Side-chain swaps in a minibinder against prophage Lp1 protein 65

The target is prophage Lp1 protein 65 from Carnobacterium, possibly a single domain of it.

Target sequence: MDTVEANEALAQKKAESESKEKERIANEKLEAERKIAEEQKALEEKRIADEQARIAQEQEQQQAQTAAEVETGQGLIKGSESGIYHTPGSTYYDRTTNVVQWFNTIEEAVAAGYRAPKR

Starting binder: SRRARKMTIRYLKFLQRIRAFLINMLRYLRRSGGDPRMIQMVRRMIQDTRRDIRRAGRFLAALRAAQ

Folding the sequences together gives this model.
């Protein structure tokens, strides 16, 4: 083997070693990028889950507030001891203090035996 | 009779006072973060009181119709 052939063989081995090193570095970079993408996906899934939990909590709070209003609310129509109903804004509504029953509608008051004021 | 009507009206007014007291208690317990078990009990008492008001109201309506 002459000296020229030996030098060419060494140059080829060096080129192969450099090519394999670049390939290894590229593969490590791709693997790192894959892991970062996996972390970003997990963070996004957590953000979505947290937002859905926040929305569900807001809906629960709104439903609880509505339910409390139904439980504690009463109609605005007063049914007096004399069997007369009074609507808000009518002449005697504010003065009617002997309220026996409260109604949501005039129809409820009439069904319960209350009558309109005569004047 | 007139006596039965008067007694029923007094009972209804008593139930209205009970309902008002229970509603104020419920509002207090909810604002103060009260024991959920106590809140549930007060809610049941309010519903029972409303039911009793409805029953007595129907009885009063029948008494008025008989006049």
């Amino acid at each position: 083997m002459d000296t020229v052939e030996a030098n060419e063989a060494l140059a080829q081995k060096k080129a192969e070693s450099e090519s394999k090193e670049k390939e290894r570095i590229a593969n490590e970079k791709l693997e790192a990028e894959r892991k970062i993408a996996e972390e970003q996906k997990a963070l996004e899934e957590k953000r979505i889950a947290d937002e859905q939990a926040r929305i569900a909590q807001e809906q629960e709070q709104q439903q609880a507030q509505t339910a409390a209003e139904v439980e504690t609310g009463q109609g605005l129509i007063k049914g007096s001891e004399s069997g007369i109903y009074h609507t808000p804004g009518s002449t005697y509504y504010d003065r009617t203090t002997n309220v026996v029953q409260w109604f949501n509608t005039i129809e409820e008051a009439v069904a319960a035996g209350y009558r309109a004021p005569k004047r | 009779s007139r006596r039965a009507r008067k007694m029923t009206i007094r009972y209804l007014k008593f139930l209205q006072r009970i309902r008002a007291f229970l509603i104020n208690m419920l509002r207090y317990l909810r604002r103060s973060g009260g024991d959920p078990r106590m809140i549930q009990m007060v809610r049941r008492m309010i519903q029972d009181t409303r039911r009793d008001i409805r029953r007595a109201g129907r009885f009063l309506a029948a008494l008025r119709a008989a006049q």

Every structure and binding effect described here is a computed prediction, not a measurement.

1. The I23V+R43E+R50N form of the binder is predicted to grip the target about as tightly as the starting design, which remains the running best. On binder helix 1, V23 gives up the packing on target T72. On helix 2, E43 loses the salt bridge to target E71, and N50 loses the arginine's hydrogen bonds to the target backbone at V70, E71 and G73. New packing, of binder R19 on target Q74 and binder I46 on target V70, may offset these losses.

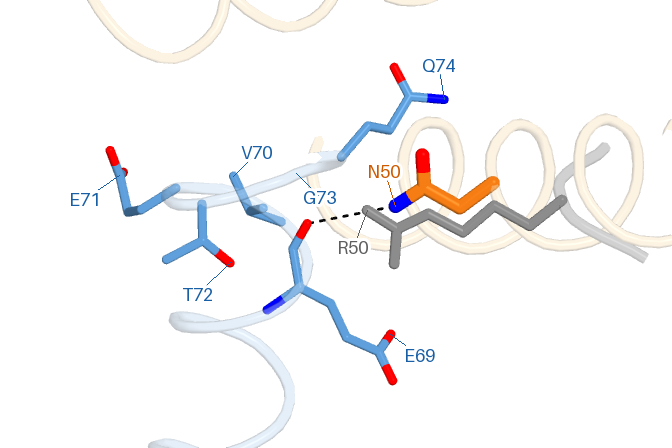
R50N is shown with target E69, V70, E71, T72, G73 and Q74, the old side chain in gray, the new one in orange and the target's residues in blue. Throughout, dashed lines are the polar contacts of just the one model drawn; only those that persist from model to model count as bonds in the text.

2. If Q47V+R50N is engineered into the starting binder, the target is expected to find it a tighter partner. Q47 only grazes target E71, whereas V47 packs on T66 and E69 in a target helix. N50 again gives up the backbone hydrogen bonds. The pose shifts, bringing binder Q40 onto target Q63 and binder R43 onto target A67 and V70. The shorter side chains plausibly let the two helices lie together, though neither swap is isolated. This variant becomes the running best.

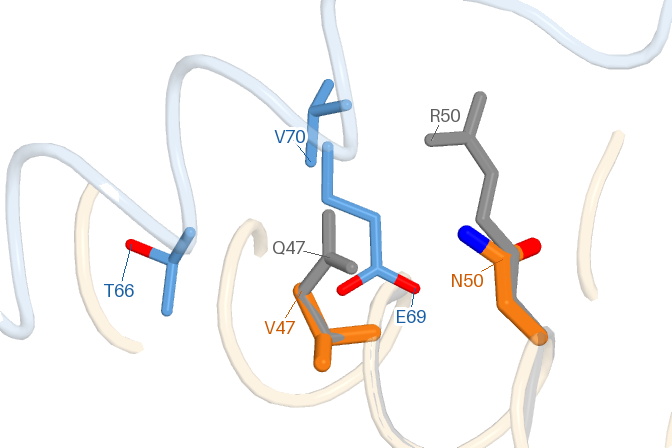
R50N and Q47V are shown with target T66, E69 and V70, the old binder laid onto the new pose.

3. In silico, I23Y should sharply lower affinity for the target. In the running best, I23 on helix 1 has no steady target contact, and with tyrosine there the binder cannot be placed reliably. The large ring may be hard to accommodate in this background, but no contacts confirm that. The swap is dropped.

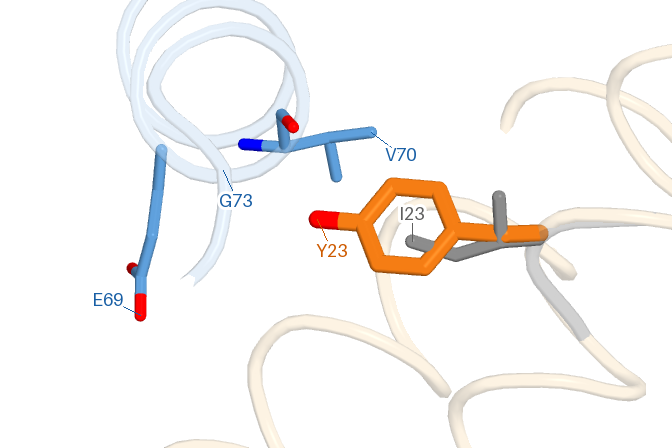
I23Y is shown with target E69, V70 and G73, the variant laid onto the earlier design's pose.

4. The Q40W form of the binder is modelled to grip the target more tightly. On helix 2, Q40 packs on target Q63 and hydrogen-bonds to target T66. W40 keeps only the packing, while binder N50 gains a hydrogen bond to target E69. The broad indole ring probably covers this part of the target helix well enough to outweigh the lost bond. Q40W joins the running best.

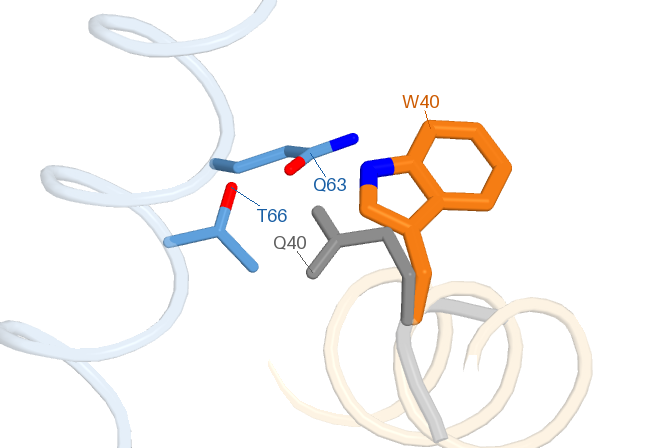
Q40W is shown with target Q63 and T66.

5. If W40R+V47R is engineered into this binder, the target is predicted to find it a far looser partner. R40 loses hold of target Q63, and R47 trades packing on target T66 and E69 for a salt bridge to target E71. Binder R19 gains backbone hydrogen bonds, but binder R30 loses its own bridge to target E71, and binder R43 leaves target A67 and V70. The new polar contacts seem poor compensation for the packing along the helix. Neither swap is kept.

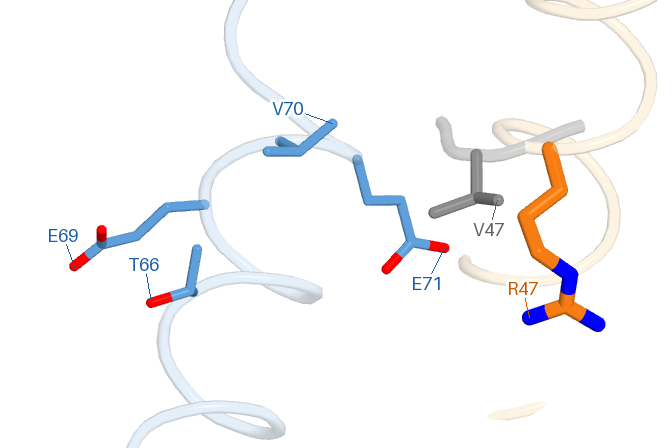
V47R is shown with target T66, E69, V70 and E71.

6. In silico, N50Y+I53M+A61P should greatly lower affinity for the target. In the running best, these helix 2 residues respectively hydrogen-bond to target E69, brush target Q74 and pack on target A112. The variant has no trustworthy pose. Proline tends to break helices and tyrosine is much bulkier than asparagine, so there is more than one plausible cause. All three swaps are discarded.

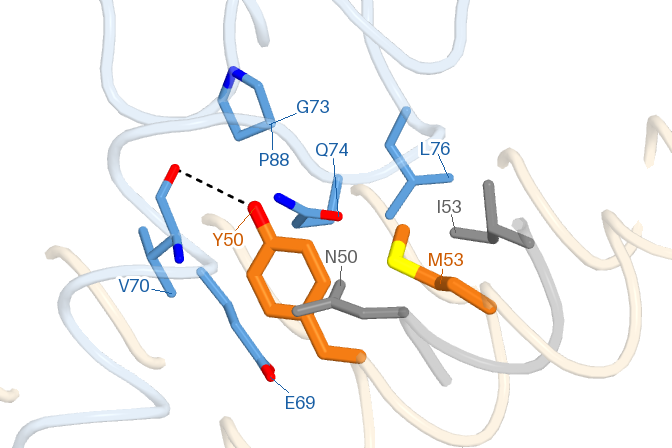
N50Y and I53M are shown with target E69, V70, G73, Q74, L76 and P88.

7. The I23Y form of the binder, this time with W40 present, is predicted to grip the target far less tightly. I23 lightly touches target V70 in the running best, and the tyrosine again leaves the binding position uncertain. Tryptophan at 40 is apparently not enough to make this swap tolerable, and the running best stands.

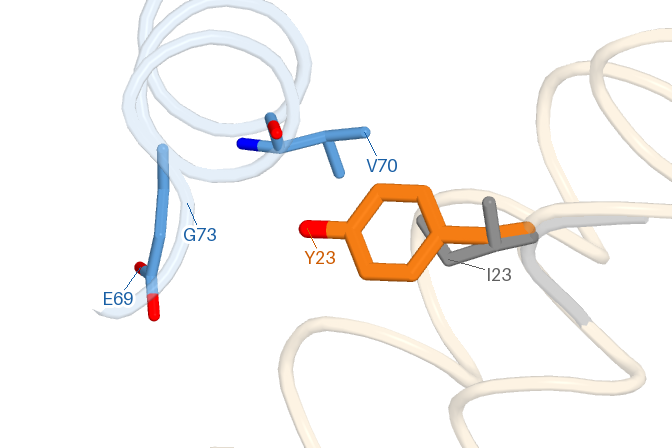
I23Y is shown with target E69, V70 and G73, the variant laid onto the earlier design's pose.

8. If Q16N+I23Y+N24R is engineered into this binder, the target is expected to find it a tighter partner. All three swaps lie on helix 1. Q16 hydrogen-bonds to the backbone of target V100, at the start of a strand, and the shorter N16 bonds to both V99 and V100. Y23 now packs on target V70 and hydrogen-bonds to its backbone. Position 24 has no steady contact before or after. Binder R19 gains a bond to target Q74 and binder R64 gains bonds to the backbone of target S80 and E81, while binder A61 leaves target A112. Since I23Y alone fares badly, the tyrosine seems to depend on one or both companions, perhaps because N16 reseats the helix. All three enter the running best.

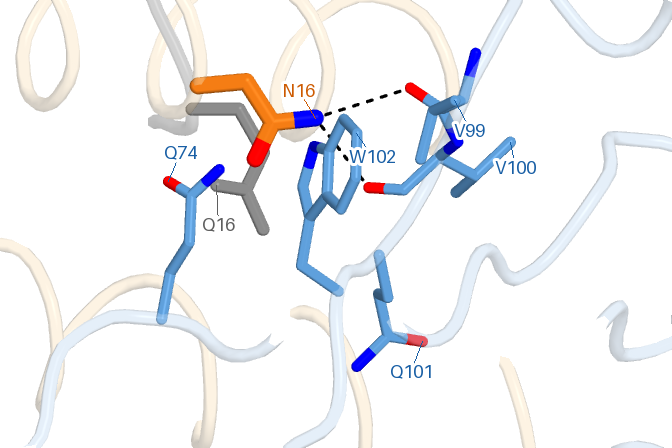
Q16N is shown with target Q74, V99, V100, Q101 and W102.

9. In silico, I9M should leave affinity for the target about the same. Isoleucine and methionine at this helix 1 position both pack on target E81 and V100, and binder K13 adds packing on V100. The site appears to accept either a branched or an unbranched nonpolar side chain. The running best keeps I9.

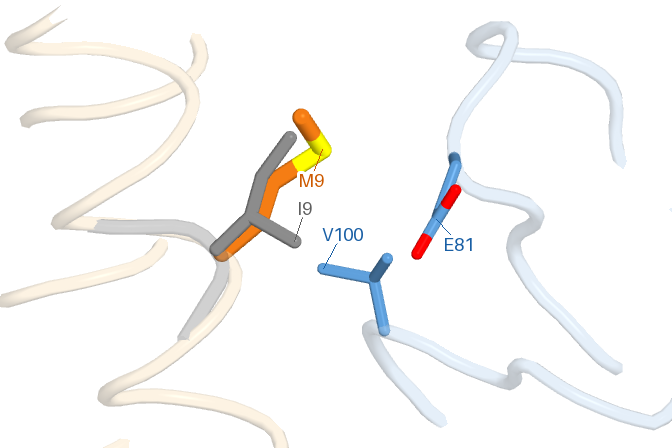
I9M is shown with target E81 and V100.

10. The L12T+N16W+G57Q form of the binder is computed to grip the target much less tightly. In the running best, L12 packs on target V100 and Q101, N16 bonds to the adjoining backbone, and G57 on helix 2 grazes target Q101. No dependable complex emerges for the variant. Threonine offers less nonpolar surface, tryptophan cannot copy the small amide's bonding, and glutamine adds bulk, so any of them could disturb the fit at this strand. None is kept.

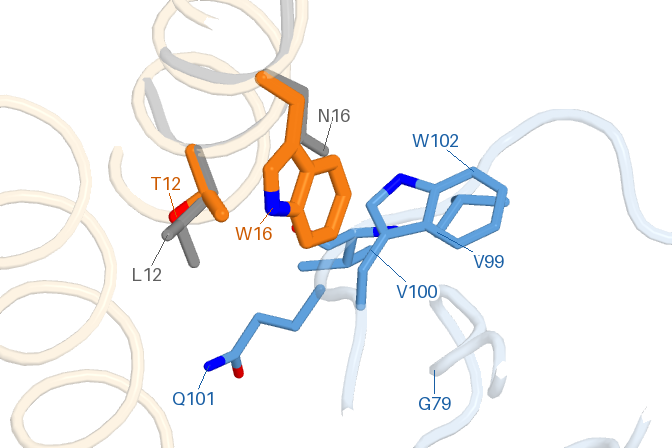
N16W and L12T are shown with target G79, V99, V100, Q101 and W102, the variant laid onto the earlier design's pose.

11. If K13R+I46F+I53V is engineered into this binder, the target is predicted to find it a much looser partner. Before the swaps, K13 packs on target loop residues E81 and N98 and forms a salt bridge with E81. I46 packs on target V70, and I53 brushes target Q101. Afterward the placement is too uncertain to read. Arginine preserves the charge, so shape may matter, at 13 or at the enlarged 46, but the contacts cannot settle it. The running best stands.

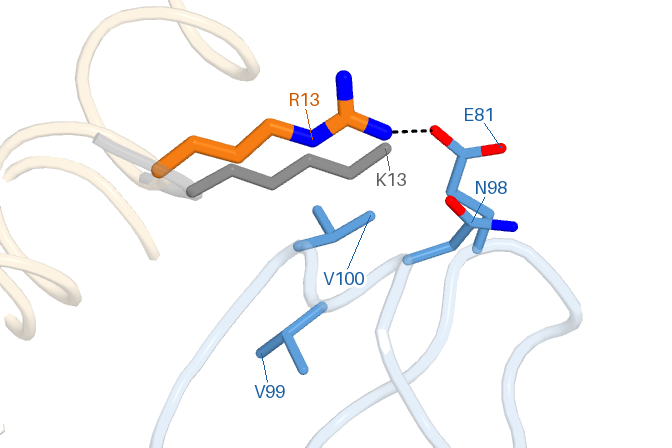
K13R is shown with target E81, N98, V99 and V100.

12. In silico, W40R+G57V should lower affinity for the target by a wide margin. R40 this time packs on target Q63, as W40 does, while V57 loses the glycine's faint contact with target Q101. Three other contacts go: binder L12 on target Q101, binder R19's bond to target Q74, and binder R64's bond to target S80. Valine may nudge the binder off the strand, although W40R also features in variant 5 and could share the blame. Both swaps are dropped.

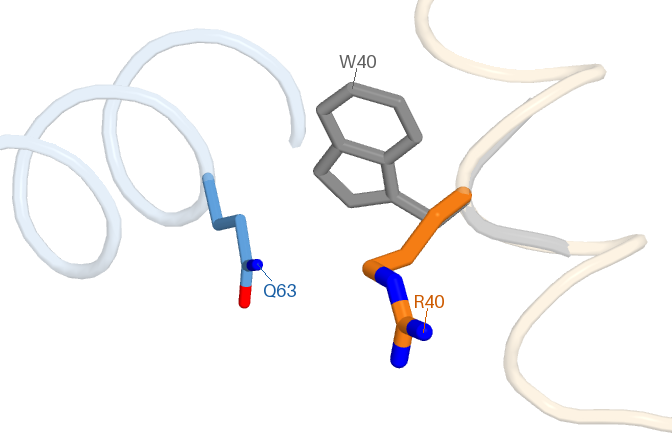
W40R is shown with target Q63, the old binder laid onto the new pose.

13. The K13R+N16Y+L60H form of the binder is predicted to grip the target far less tightly. The swaps replace the lysine bridging to target E81, the asparagine bonded to target V99 and V100, and a helix 2 leucine lightly touching target V100, Q101 and Y114. The variant finds no convincing pose. As in variant 10, a ring at 16 may crowd the target backbone, but that effect is not isolated. Nothing carries forward.

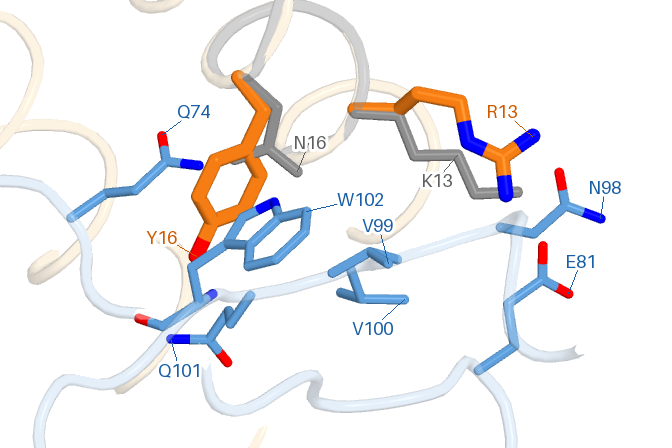
N16Y and K13R are shown with target Q74, E81, N98, V99, V100, Q101 and W102, the variant laid onto the earlier design's pose.

14. If R19H+Y23M+W40K is engineered into this binder, the target is expected to find it a far looser partner. R19 packs and hydrogen-bonds on target Q74, Y23 does both on target V70, and W40 rests on target Q63. With all three replaced, the complex cannot be modelled with confidence. Histidine has less reach, methionine lacks the hydroxyl and lysine lacks the flat ring, so several anchors may weaken together. The running best is unchanged.

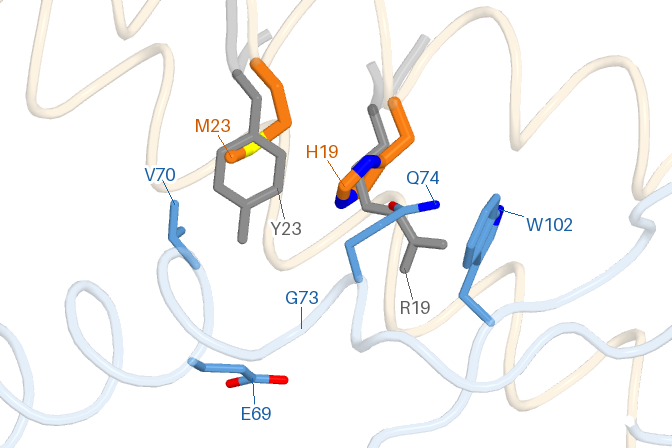
Y23M and R19H are shown with target E69, V70, G73, Q74 and W102.

15. In silico, L60N should sharply lower affinity for the target. L60 only skims target V100, Q101 and Y114, and N60 skims Y114 alone. Binder R5 and R64 pick up new contacts, but binder K13 leaves target N98, binder N16 loses its bond to target V99, and R64 loses its bond to target S80. This single swap suggests that a nonpolar side chain at 60 helps seat its neighbors, despite making little direct contact. Leucine stays.

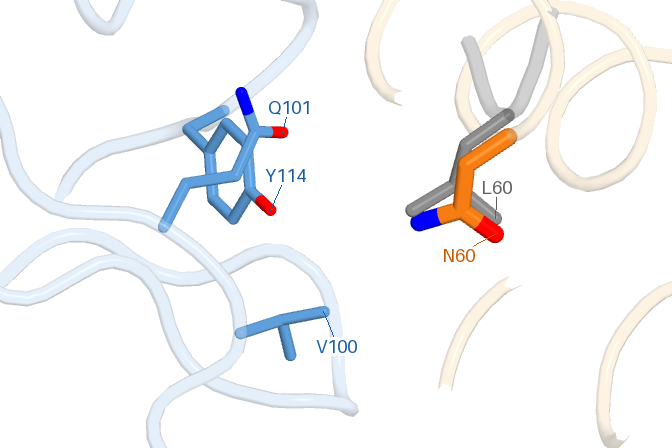
L60N is shown with target V100, Q101 and Y114.

16. The K13L+R19N form of the binder is modelled to grip the target less tightly. L13 extends its packing to target V99 and V100 but cannot form the salt bridge with target E81. N19 hardly reaches target Q74, where arginine both packs and hydrogen-bonds. Binder I9 also leaves target V100, and binder R64 loses its bond to target S80. The extra nonpolar contact apparently does not repay these losses, and neither swap is kept.

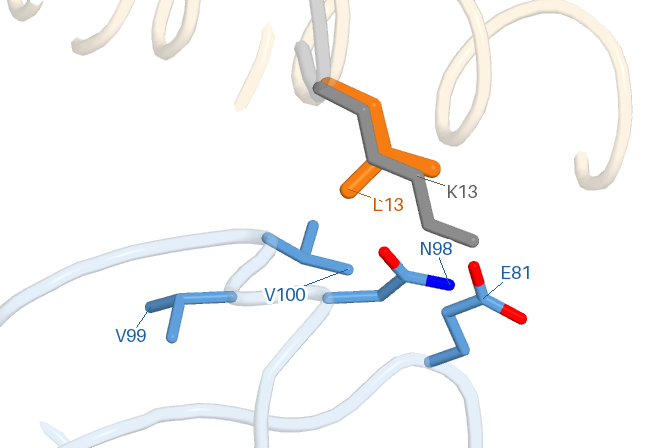
K13L is shown with target E81, N98, V99 and V100.

17. If N16Y+Y23A+V47S is engineered into this binder, the target is predicted to find it a much looser partner. The swaps remove the amide bonded to target V99 and V100, the ring on target V70, and the valine on target T66 and E69. No reliable pose remains. Added bulk at the strand and reduced packing on the helix could both contribute. The running best is retained.

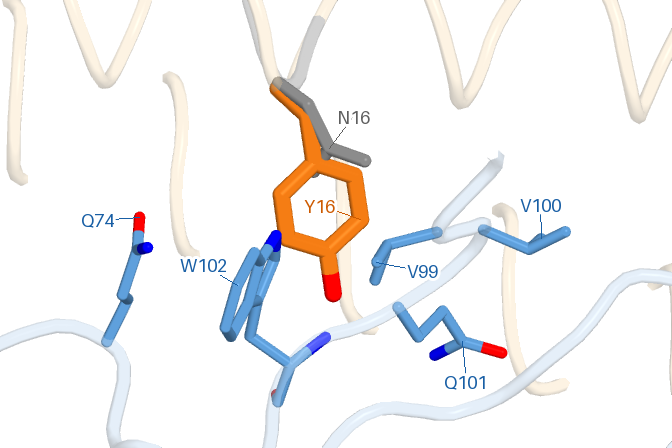
N16Y is shown with target Q74, V99, V100, Q101 and W102, the variant laid onto the earlier design's pose.

The overall best is variant 8, carrying Q16N+I23Y+N24R+Q40W+Q47V+R50N. It is predicted to bind far better than the starting design, and its interface is modelled with confidence.

Final binder: SRRARKMTIRYLKFLNRIRAFLYRMLRYLRRSGGDPRMIWMVRRMIVDTNRDIRRAGRFLAALRAAQ

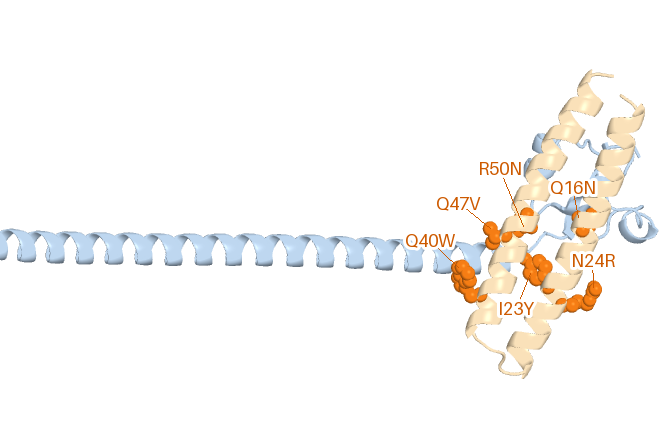
The whole final complex is shown with the target in pale blue, the binder in pale orange and the side chains that differ from the start as orange spheres.

Along the target helix from Q63 to E71, the predictions favor close packing: a broad ring at binder 40, a compact nonpolar residue at 47, and binder R43 and I46 against target V70. Binder N50 and R54 pair with target E69, and binder R30 with target E71. Tyrosine at binder 23 suits target V70, but is favored only in the company of N16 and R24.

At the target's strands and loops, the predictions favor a small amide at binder 16 for the V99 and V100 backbone, isoleucine or methionine at 9, and leucine at 12 and 60. Long, positively charged side chains complete the interface: binder K13 on target E81, binder R19 on target Q74, and binder R64 on target S80, E81 and Y114.

The clearest changes to avoid are asparagine at binder 60 and tyrosine at 23 on its own. Rings at 16, arginine at 13, positive residues at 40, side chains larger than glycine at 57 and proline in helix 2 also accompany large predicted losses, though only in combination with other swaps.